# Editing a nanobody against a helix-turn-helix domain protein

The target is a helix-turn-helix domain protein from Methylophaga.

Target sequence: MQKKAKNRAEIIEQLKERMNSFKLTVTHDPLVPEWLAADMLRLKSDVFVEIVLLDDCPLKPIYKSGGRFYRLDDIAEFYETYE

Starting nanobody, numbered sequentially: DVQLVESGGGSVQAGGSLRLSCAASGRGVRYFIMAWFRQAPGKEREFVVAIFVRSGRTSYADSVKGRFTISVDNAKDTVYLQMNSLKPEDTAVYYCAAVAYLEGTPYRDRYWGLGTQVTVSS

Co-folded model of the target and the binder:
């Protein structure tokens, strides 16, 4: 069964809606906490971390107070590769 | 249910080649990443290679770069590992692994095959 591909804009809108559902502020270039990044990709957290540690993974953590964060655009790019 | 079945293991002299196969099956399963891991006696399981099924992007462990090649045949739901220039230190049980979605579960998870033995003699 072939899966219908979503374009980048549709993916970003979907992810912003997910942020809103958790009452997180959506800015122009949002940073997503790791637990939500894993949830957005429907991955268990330990599996998500293992994938992010692959050398060629486009999804790079940003280290801030409170842990690892990911740019929404990077999550969308990964989603296109993954889905 | 998710099923991963490895084949193609065996014994070979150093410098030789082997090709492993991993047949992936299951109703209501979608595969996103396929990988090979290996475990030598008395050692921890180690990563060998992964492939993102849709994009074809790959990631190899440094110890196998240039010698091993992963490929996927989406029509057959099968992943291959071509192992060339084999060394005694490549001796291990090789496990197929996948990151997959199983219908009716909340999150995508990692699944393992049963493994296939590769023995490289000097």
């Amino acid at each position: 069964m072939q899966k219908k591909a979503k374009n980048r804009a549709e993916i970003i809108e979907q992810l912003k809606e997910r942020m809103n559902s958790f009452k997180l502020t959506v800015t122009h270039d949002p940073l997503v906490p790791e637990w939500l990044a894993a949830d957005m990709l429907r991955l268990k957290s330990d599996v998500f971390v293992e994938i992010v540690l692959l050398d060629d993974c486009p999804l790079k953590p940003i280290y801030k107070s409170g842990g690892r964060f990911y740019r929404l655009d990077d999550i969308a790019e990964f989603y296109e590769t993954y889905e | 249910d998710v099923q991963l079945v490895e084949s193609g293991g065996g014994s070979v002299q150093a410098g030789g080649s082997l090709r492993l196969s991993c047949a992936a099956s299951g109703r209501g399963v979608r595969y996103f990443i396929m990988a090979w891991f290996r475990q030598a006696p008395g050692k921890e399981r180690e990563f060998v290679v992964a492939i993102f099924v849709r994009s074809g992007r790959t990631s190899y462990a440094d110890s196998v770069k240039g010698r091993f090649t992963i490929s996927v045949d989406n029509a057959k739901d099968t992943v291959y590992l071509q192992m060339n220039s084999l060394k005694p230190e490549d001796t291990a049980v090789y496990y197929c692994a996948a990151v997959a979605y199983l219908e009716g579960t909340p999150y995508r998870d990692r699944y393992w095959g049963l493994g296939t033995q590769v023995t490289v003699s000097s």

All structures and binding outcomes here are computed predictions, and none has been measured.

## F32L + T58D + Y107G + R110Y

Binder F32 rests on target Y82, and T58 grazes target D56. Y107 hydrogen-bonds to target D39 and contacts R42 and L43, while R110 forms a salt bridge with target E50. How does replacing all four fare?

Result: Predicted binding is far weaker, and the model finds no reliable placement. Losing the tyrosine side chain and the salt bridge may both matter, but no edit is isolated.

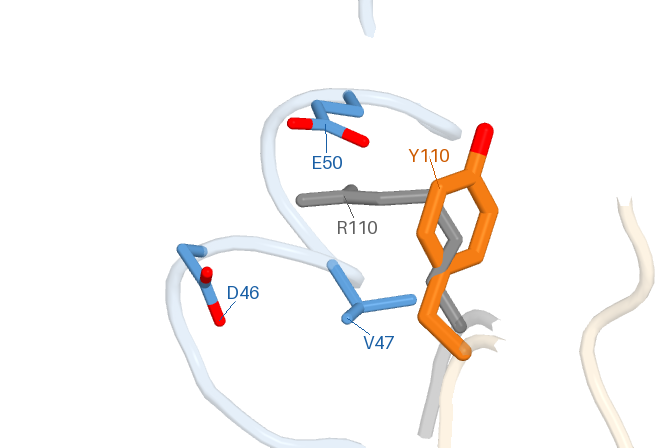
R110Y, overlaid on the parent's pose near target D46, V47 and E50, with the old side chain gray, the new one orange and target residues blue. These views use one predicted model apiece and draw its polar contacts as dashes; the text goes by what most predictions agree on, which may be fewer bonds.

## R30W + F52Y + S55L + R108L

Binder R30 lies against the like-charged target K3, F52 contacts target I51, L54 and F78, and S55 grazes target T81. R108 bonds to the target backbone at L41, R42 and K44, contacts Y82 and pairs with E83. What do these replacements do?

Result: The mutant scores below the parent sequence. W30 and L55 reach target T81, and Y52 adds a hydrogen bond to target I51's backbone. These gains may not offset L108's lost bonds to target L41, K44 and E83.

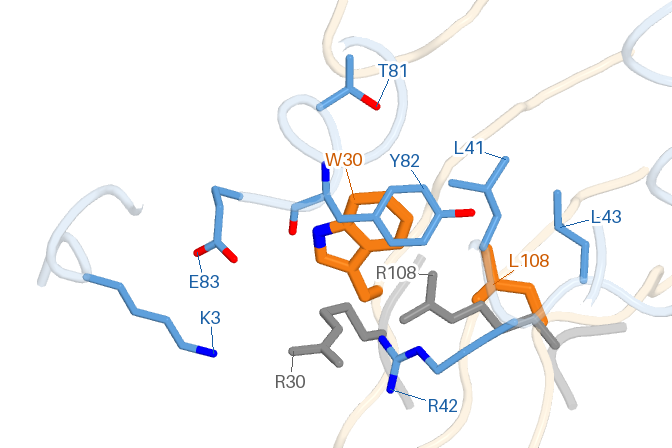
R108L and R30W with target K3, L41, R42, L43, Y82 and E83.

## D109Q

Binder D109, in CDR3, forms a salt bridge with target K44. What happens with a neutral amide here?

Result: The edit is predicted to be deleterious, and the pose becomes uncertain. Glutamine can hydrogen-bond but lacks the negative charge that probably holds the lysine.

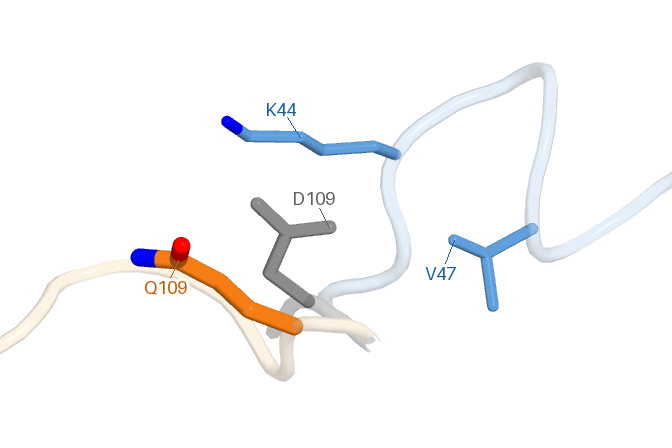
D109Q beside target K44 and V47.

## F32Y + R57N + Y107K + D109L

Binder F32 contacts target Y82, and R57 brushes target D56, P58 and T81. Y107 engages target D39, R42 and L43, and D109 pairs with target K44. How does this mutant compare?

Result: It is much less likely to bind, by the model, and has no dependable pose. Plausibly, the lost salt bridge and a lysine near target R42 both hurt.

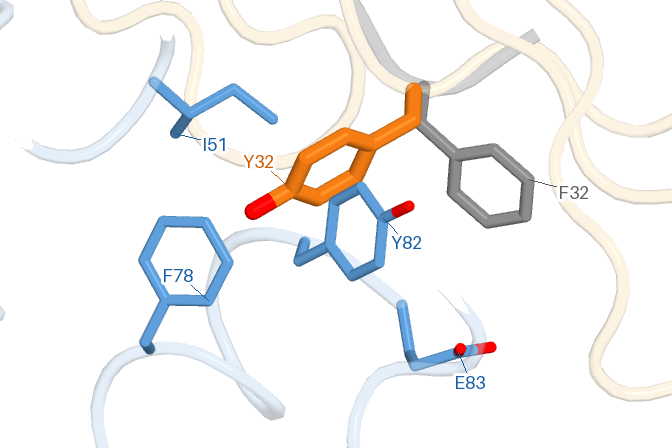
F32Y, overlaid on the parent's pose, with target I51, F78, Y82 and E83.

## F52D

Binder F52, in CDR2, sits against target I51, L54 and F78. What does aspartate do here?

Result: The mutant scores far below the parent sequence, with no settled pose. A short, charged side chain probably covers this hydrophobic patch poorly and is costly to bury.

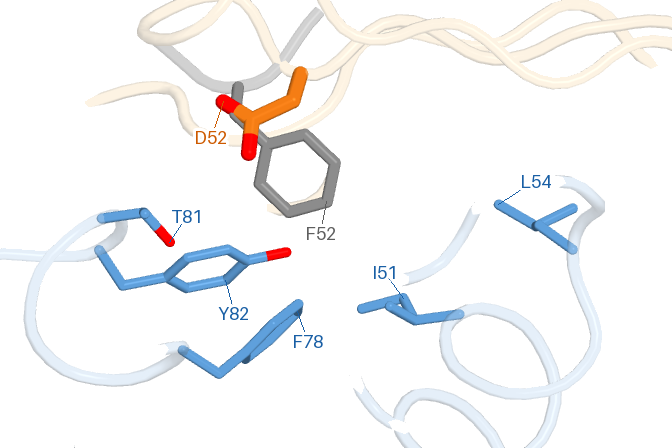
F52D with target I51, L54, F78, T81 and Y82.

## F32I

Binder F32, in CDR1, rests on target Y82. How does isoleucine compare?

Result: It is inferior by the score, and its placement is uncertain. Hydrophobicity alone seems insufficient; branching next to the backbone may fit poorly here.

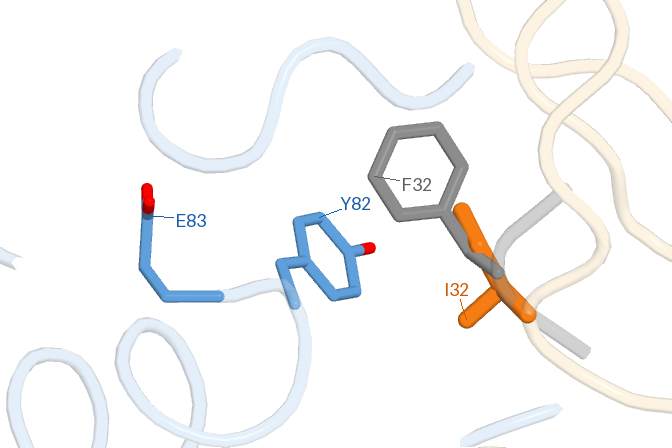
F32I beside target Y82 and E83.

## F52W + S59P + Y107R + D109R

Binder F52 covers target I51, L54 and F78, while S59 skims target L54, D55 and D56. Y107 bonds to target D39, and D109 pairs with target K44. What follows from changing all four?

Result: Predicted binding is much weaker, and no convincing complex emerges. The new arginines may repel target R42 and K44, though tryptophan's bulk or proline's rigidity could also contribute.

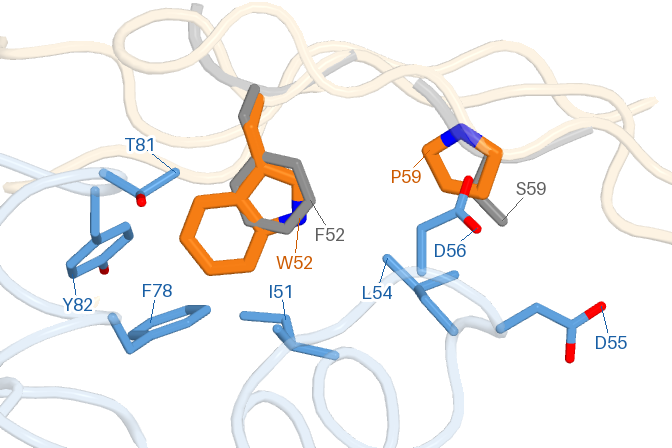
F52W and S59P, overlaid on the parent's pose, with target I51, L54, D55, D56 and F78.

## R30Y + R54H

Binder R30 sits against the like-charged target K3, and R54 contacts the target's last residue, E83. What is the effect of replacing both arginines?

Result: The pair is predicted to be strongly deleterious, leaving the pose unresolved. Shorter, mostly neutral histidine may suit the acidic chain end less well, but the edits cannot be separated.

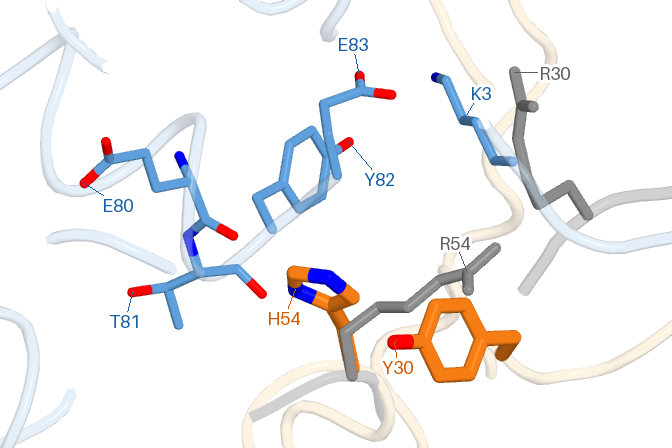
R54H and R30Y, overlaid on the parent's pose, with target K3, E80, Y82 and E83.

## S55N

Binder S55, in CDR2, makes only slight contact with target T81. What does asparagine change?

Result: The mutant scores higher and becomes the parent sequence. N55 rests on target Y82, and binder F32 gains contacts with target L43, I51 and F78. The slightly longer polar side chain may help seat the binder against this helix.

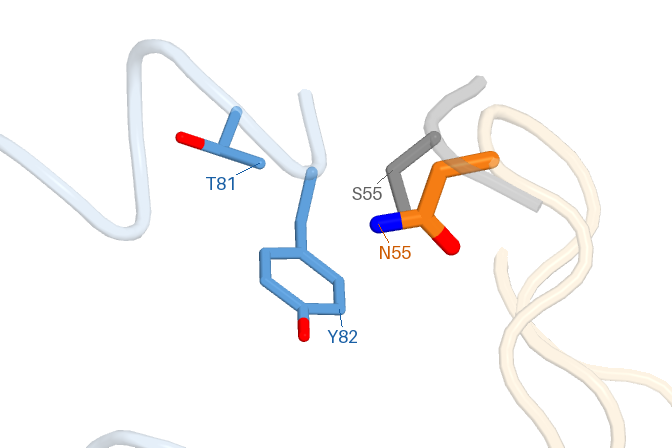
S55N beside target T81 and Y82.

## R108Y

Binder R108 bonds to the target backbone at L41, R42 and K44, contacts L43 and pairs with E83. How does tyrosine fare?

Result: Predicted binding is weaker. Y108 contacts target R42 and L43 and keeps the R42 backbone bond, but loses the L41 and K44 bonds and the salt bridge. In this setting, the ring apparently does not compensate.

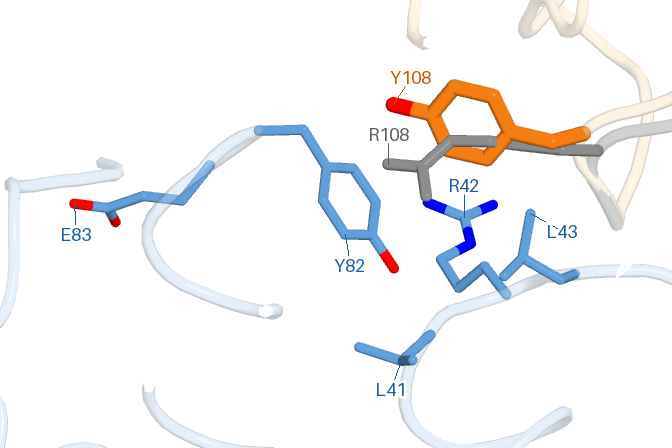
R108Y with target L41, R42, L43, Y82 and E83.

## Y101L + R108Y

Binder Y101 has no consistent target contact, while R108 holds the target's L41–K44 stretch and E83. What happens when both change?

Result: This mutant is superior by the score and becomes the parent sequence. L101 only grazes target R42, but Y108 now keeps backbone bonds to both target R42 and K44. Since R108Y alone scores lower, Y101L makes the difference, perhaps by letting CDR3 settle.

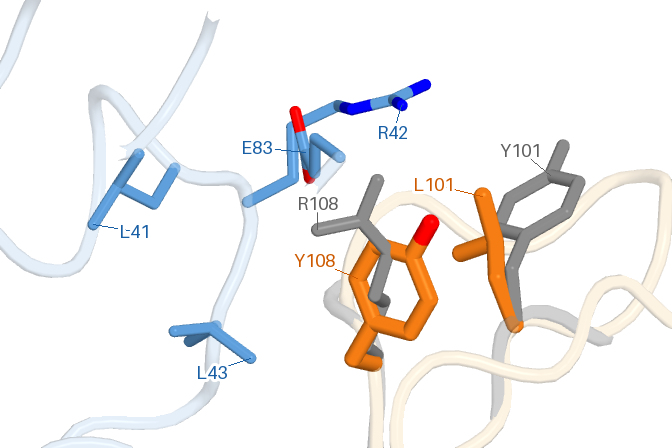
R108Y and Y101L with target L41, R42, L43 and E83.

## N55K

Binder N55 now hydrogen-bonds to the backbone of target T81 and rests on Y82. How does lysine compare?

Result: The mutant is less likely to bind, by the model. K55 touches target T81 and E83 but loses both earlier interactions, suggesting that a compact amide fits better than a long, charged chain.

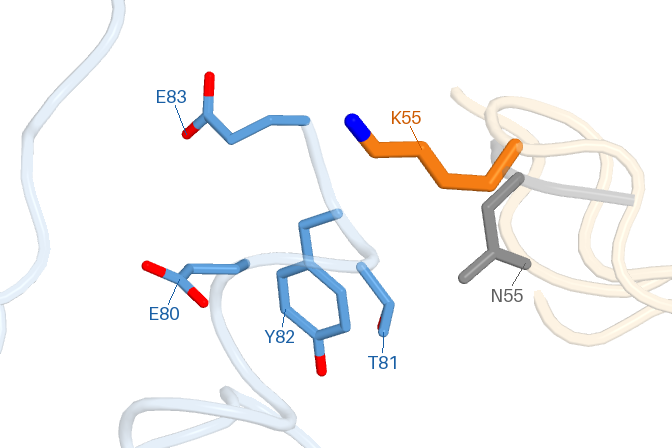
N55K with target E80, T81, Y82 and E83.

## F32R

Binder F32 now contacts target L43, I51, F78, Y82 and E83. What does arginine do here?

Result: The edit is predicted to be deleterious. R32 forms a salt bridge with target E83 but leaves the hydrophobic cluster, and an exposed charge pair probably cannot repay that loss.

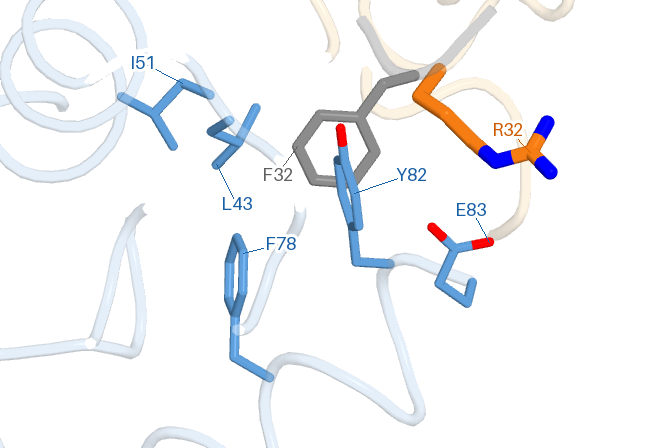
F32R with target L43, I51, F78, Y82 and E83.

## F32L + M34F + R57S + L102P

Binder F32 occupies the same cluster, and R57 lies against and hydrogen-bonds to target Y82. M34 and L102 make no lasting target contact. How does this combination perform?

Result: Predicted binding is stronger, and all four edits enter the parent sequence. L32 contacts target F78 and E83, while F34 and P102 remain out of contact. Binder S57, T58 and S59 form new hydrogen bonds with target D55 and D56, and binder A50 reaches target L54. A closer CDR2 fit may explain the gain, though no edit can be credited individually.

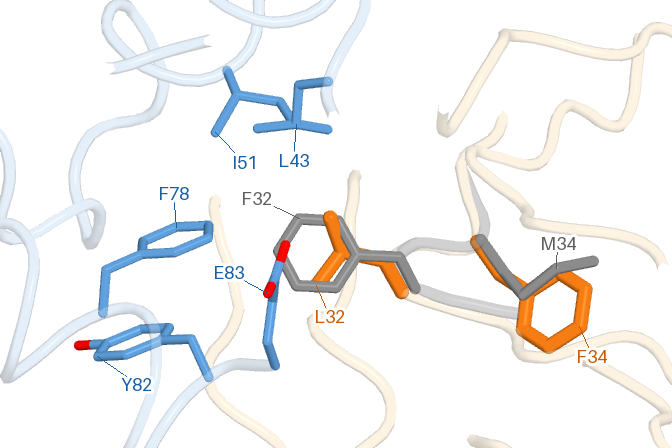
F32L and M34F with target L43, I51, F78, Y82 and E83.

## Y107Q + R110K

Binder Y107 bonds to target D39 and contacts R42 and L43, while R110 pairs with target E50. What do glutamine and lysine change?

Result: The mutant is far inferior by the score. K110 keeps the salt bridge, whereas Q107 touches target R42, L43 and K44 but loses the D39 bond. The missing tyrosine is the likelier cause, though it is not isolated.

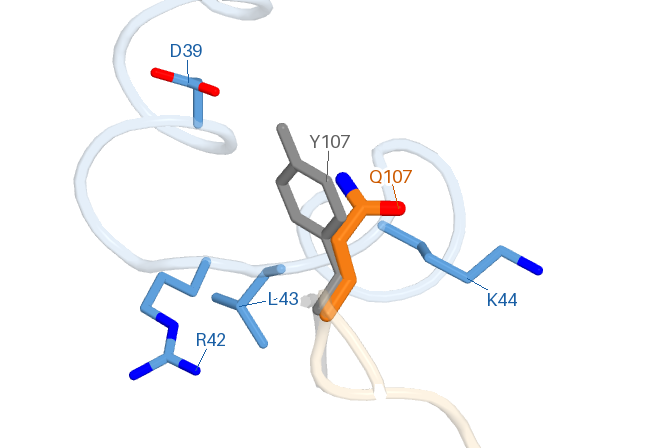
Y107Q with target D39, R42, L43 and K44.

## R30K

Binder R30 now lies near the like-charged target R42. What is lysine's effect?

Result: The edit is predicted to be roughly neutral and is not kept. K30 just brushes target E83. Exchanging positive side chains at the interface's edge probably matters little.

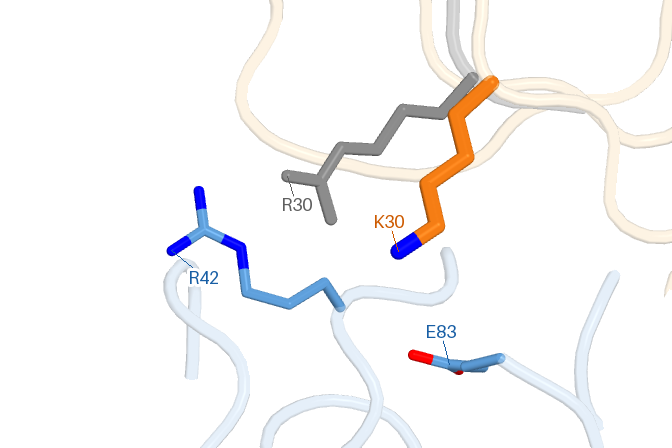
R30K near target R42 and E83.

## L32F + T58R

Binder L32 contacts target F78 and E83, and T58's backbone bonds to target D56. How do phenylalanine and arginine fare?

Result: The mutant scores far below the parent sequence. F32 regains target L43, I51 and Y82, but R58 merely grazes target D56, and binder R54 and N55 lose bonds to the target backbone at E80 and T81. Earlier parents accommodate F32, so T58R is suspect, although the ring may no longer suit its altered surroundings.

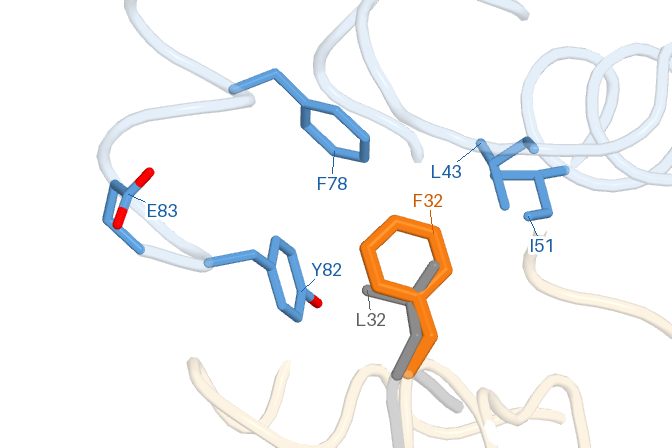
L32F with target L43, I51, F78, Y82 and E83.

## L32V + F52M

Binder L32 touches target F78 and E83, while F52 spans target I51, L54, F78 and Y82. What happens with these hydrophobic replacements?

Result: The mutant is far less likely to bind, by the model. V32 contacts only target Y82, and M52 touches target F78 and T81 but leaves I51, L54 and Y82. Shorter valine and flexible methionine probably cover the patch less well.

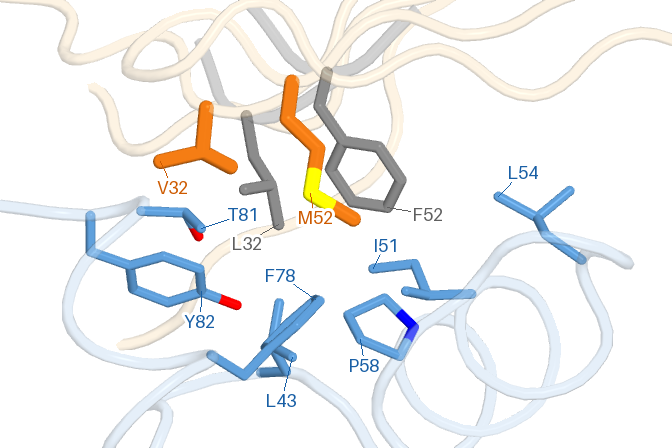
F52M and L32V with target L43, I51, L54, F78, T81 and Y82.

## What this target wants from a binder

The best design carries F32L + M34F + S55N + R57S + Y101L + L102P + R108Y. It scores far above the start, with a confidently predicted interface.

Final sequence: DVQLVESGGGSVQAGGSLRLSCAASGRGVRYLIFAWFRQAPGKEREFVVAIFVRNGSTSYADSVKGRFTISVDNAKDTVYLQMNSLKPEDTAVYYCAAVALPEGTPYYDRYWGLGTQVTVSS

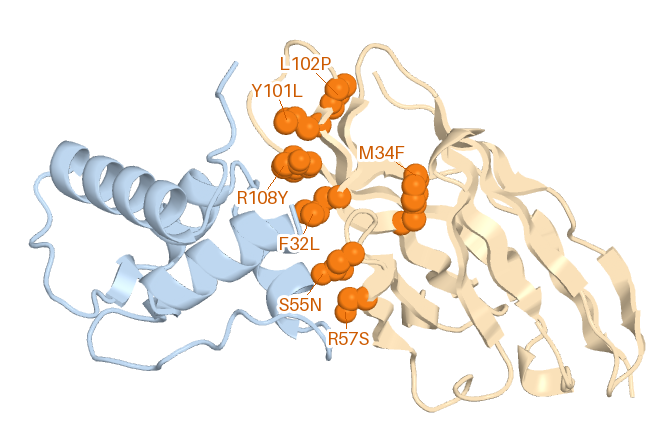
The final complex, with the target pale blue, the binder pale orange and side chains that differ from the start as orange spheres.

The predictions favor hydrophobic cover for target I51, L54 and F78, centered on binder F52 and supported by leucine or phenylalanine at binder position 32. Around this core they favor compact polar residues: binder N55 at target T81 and Y82, and binder S57, T58 and S59 along target D55 and D56. Binder R54 bonds to the target backbone at E80 and E83.

In CDR3, the predictions favor Y107 for target D39, an acidic D109 for target K44 and a positive residue at 110 for target E50, although positions 107 and 110 change only in combinations. Binder Y108 bonds to the target backbone at R42 and K44, and is favored in the company of L101.

The predictions argue against charge at binder positions 32 and 52, isoleucine at 32, lysine at 55 and loss of the acid at 109. A new salt bridge appears to be a poor trade when it displaces hydrophobic contact.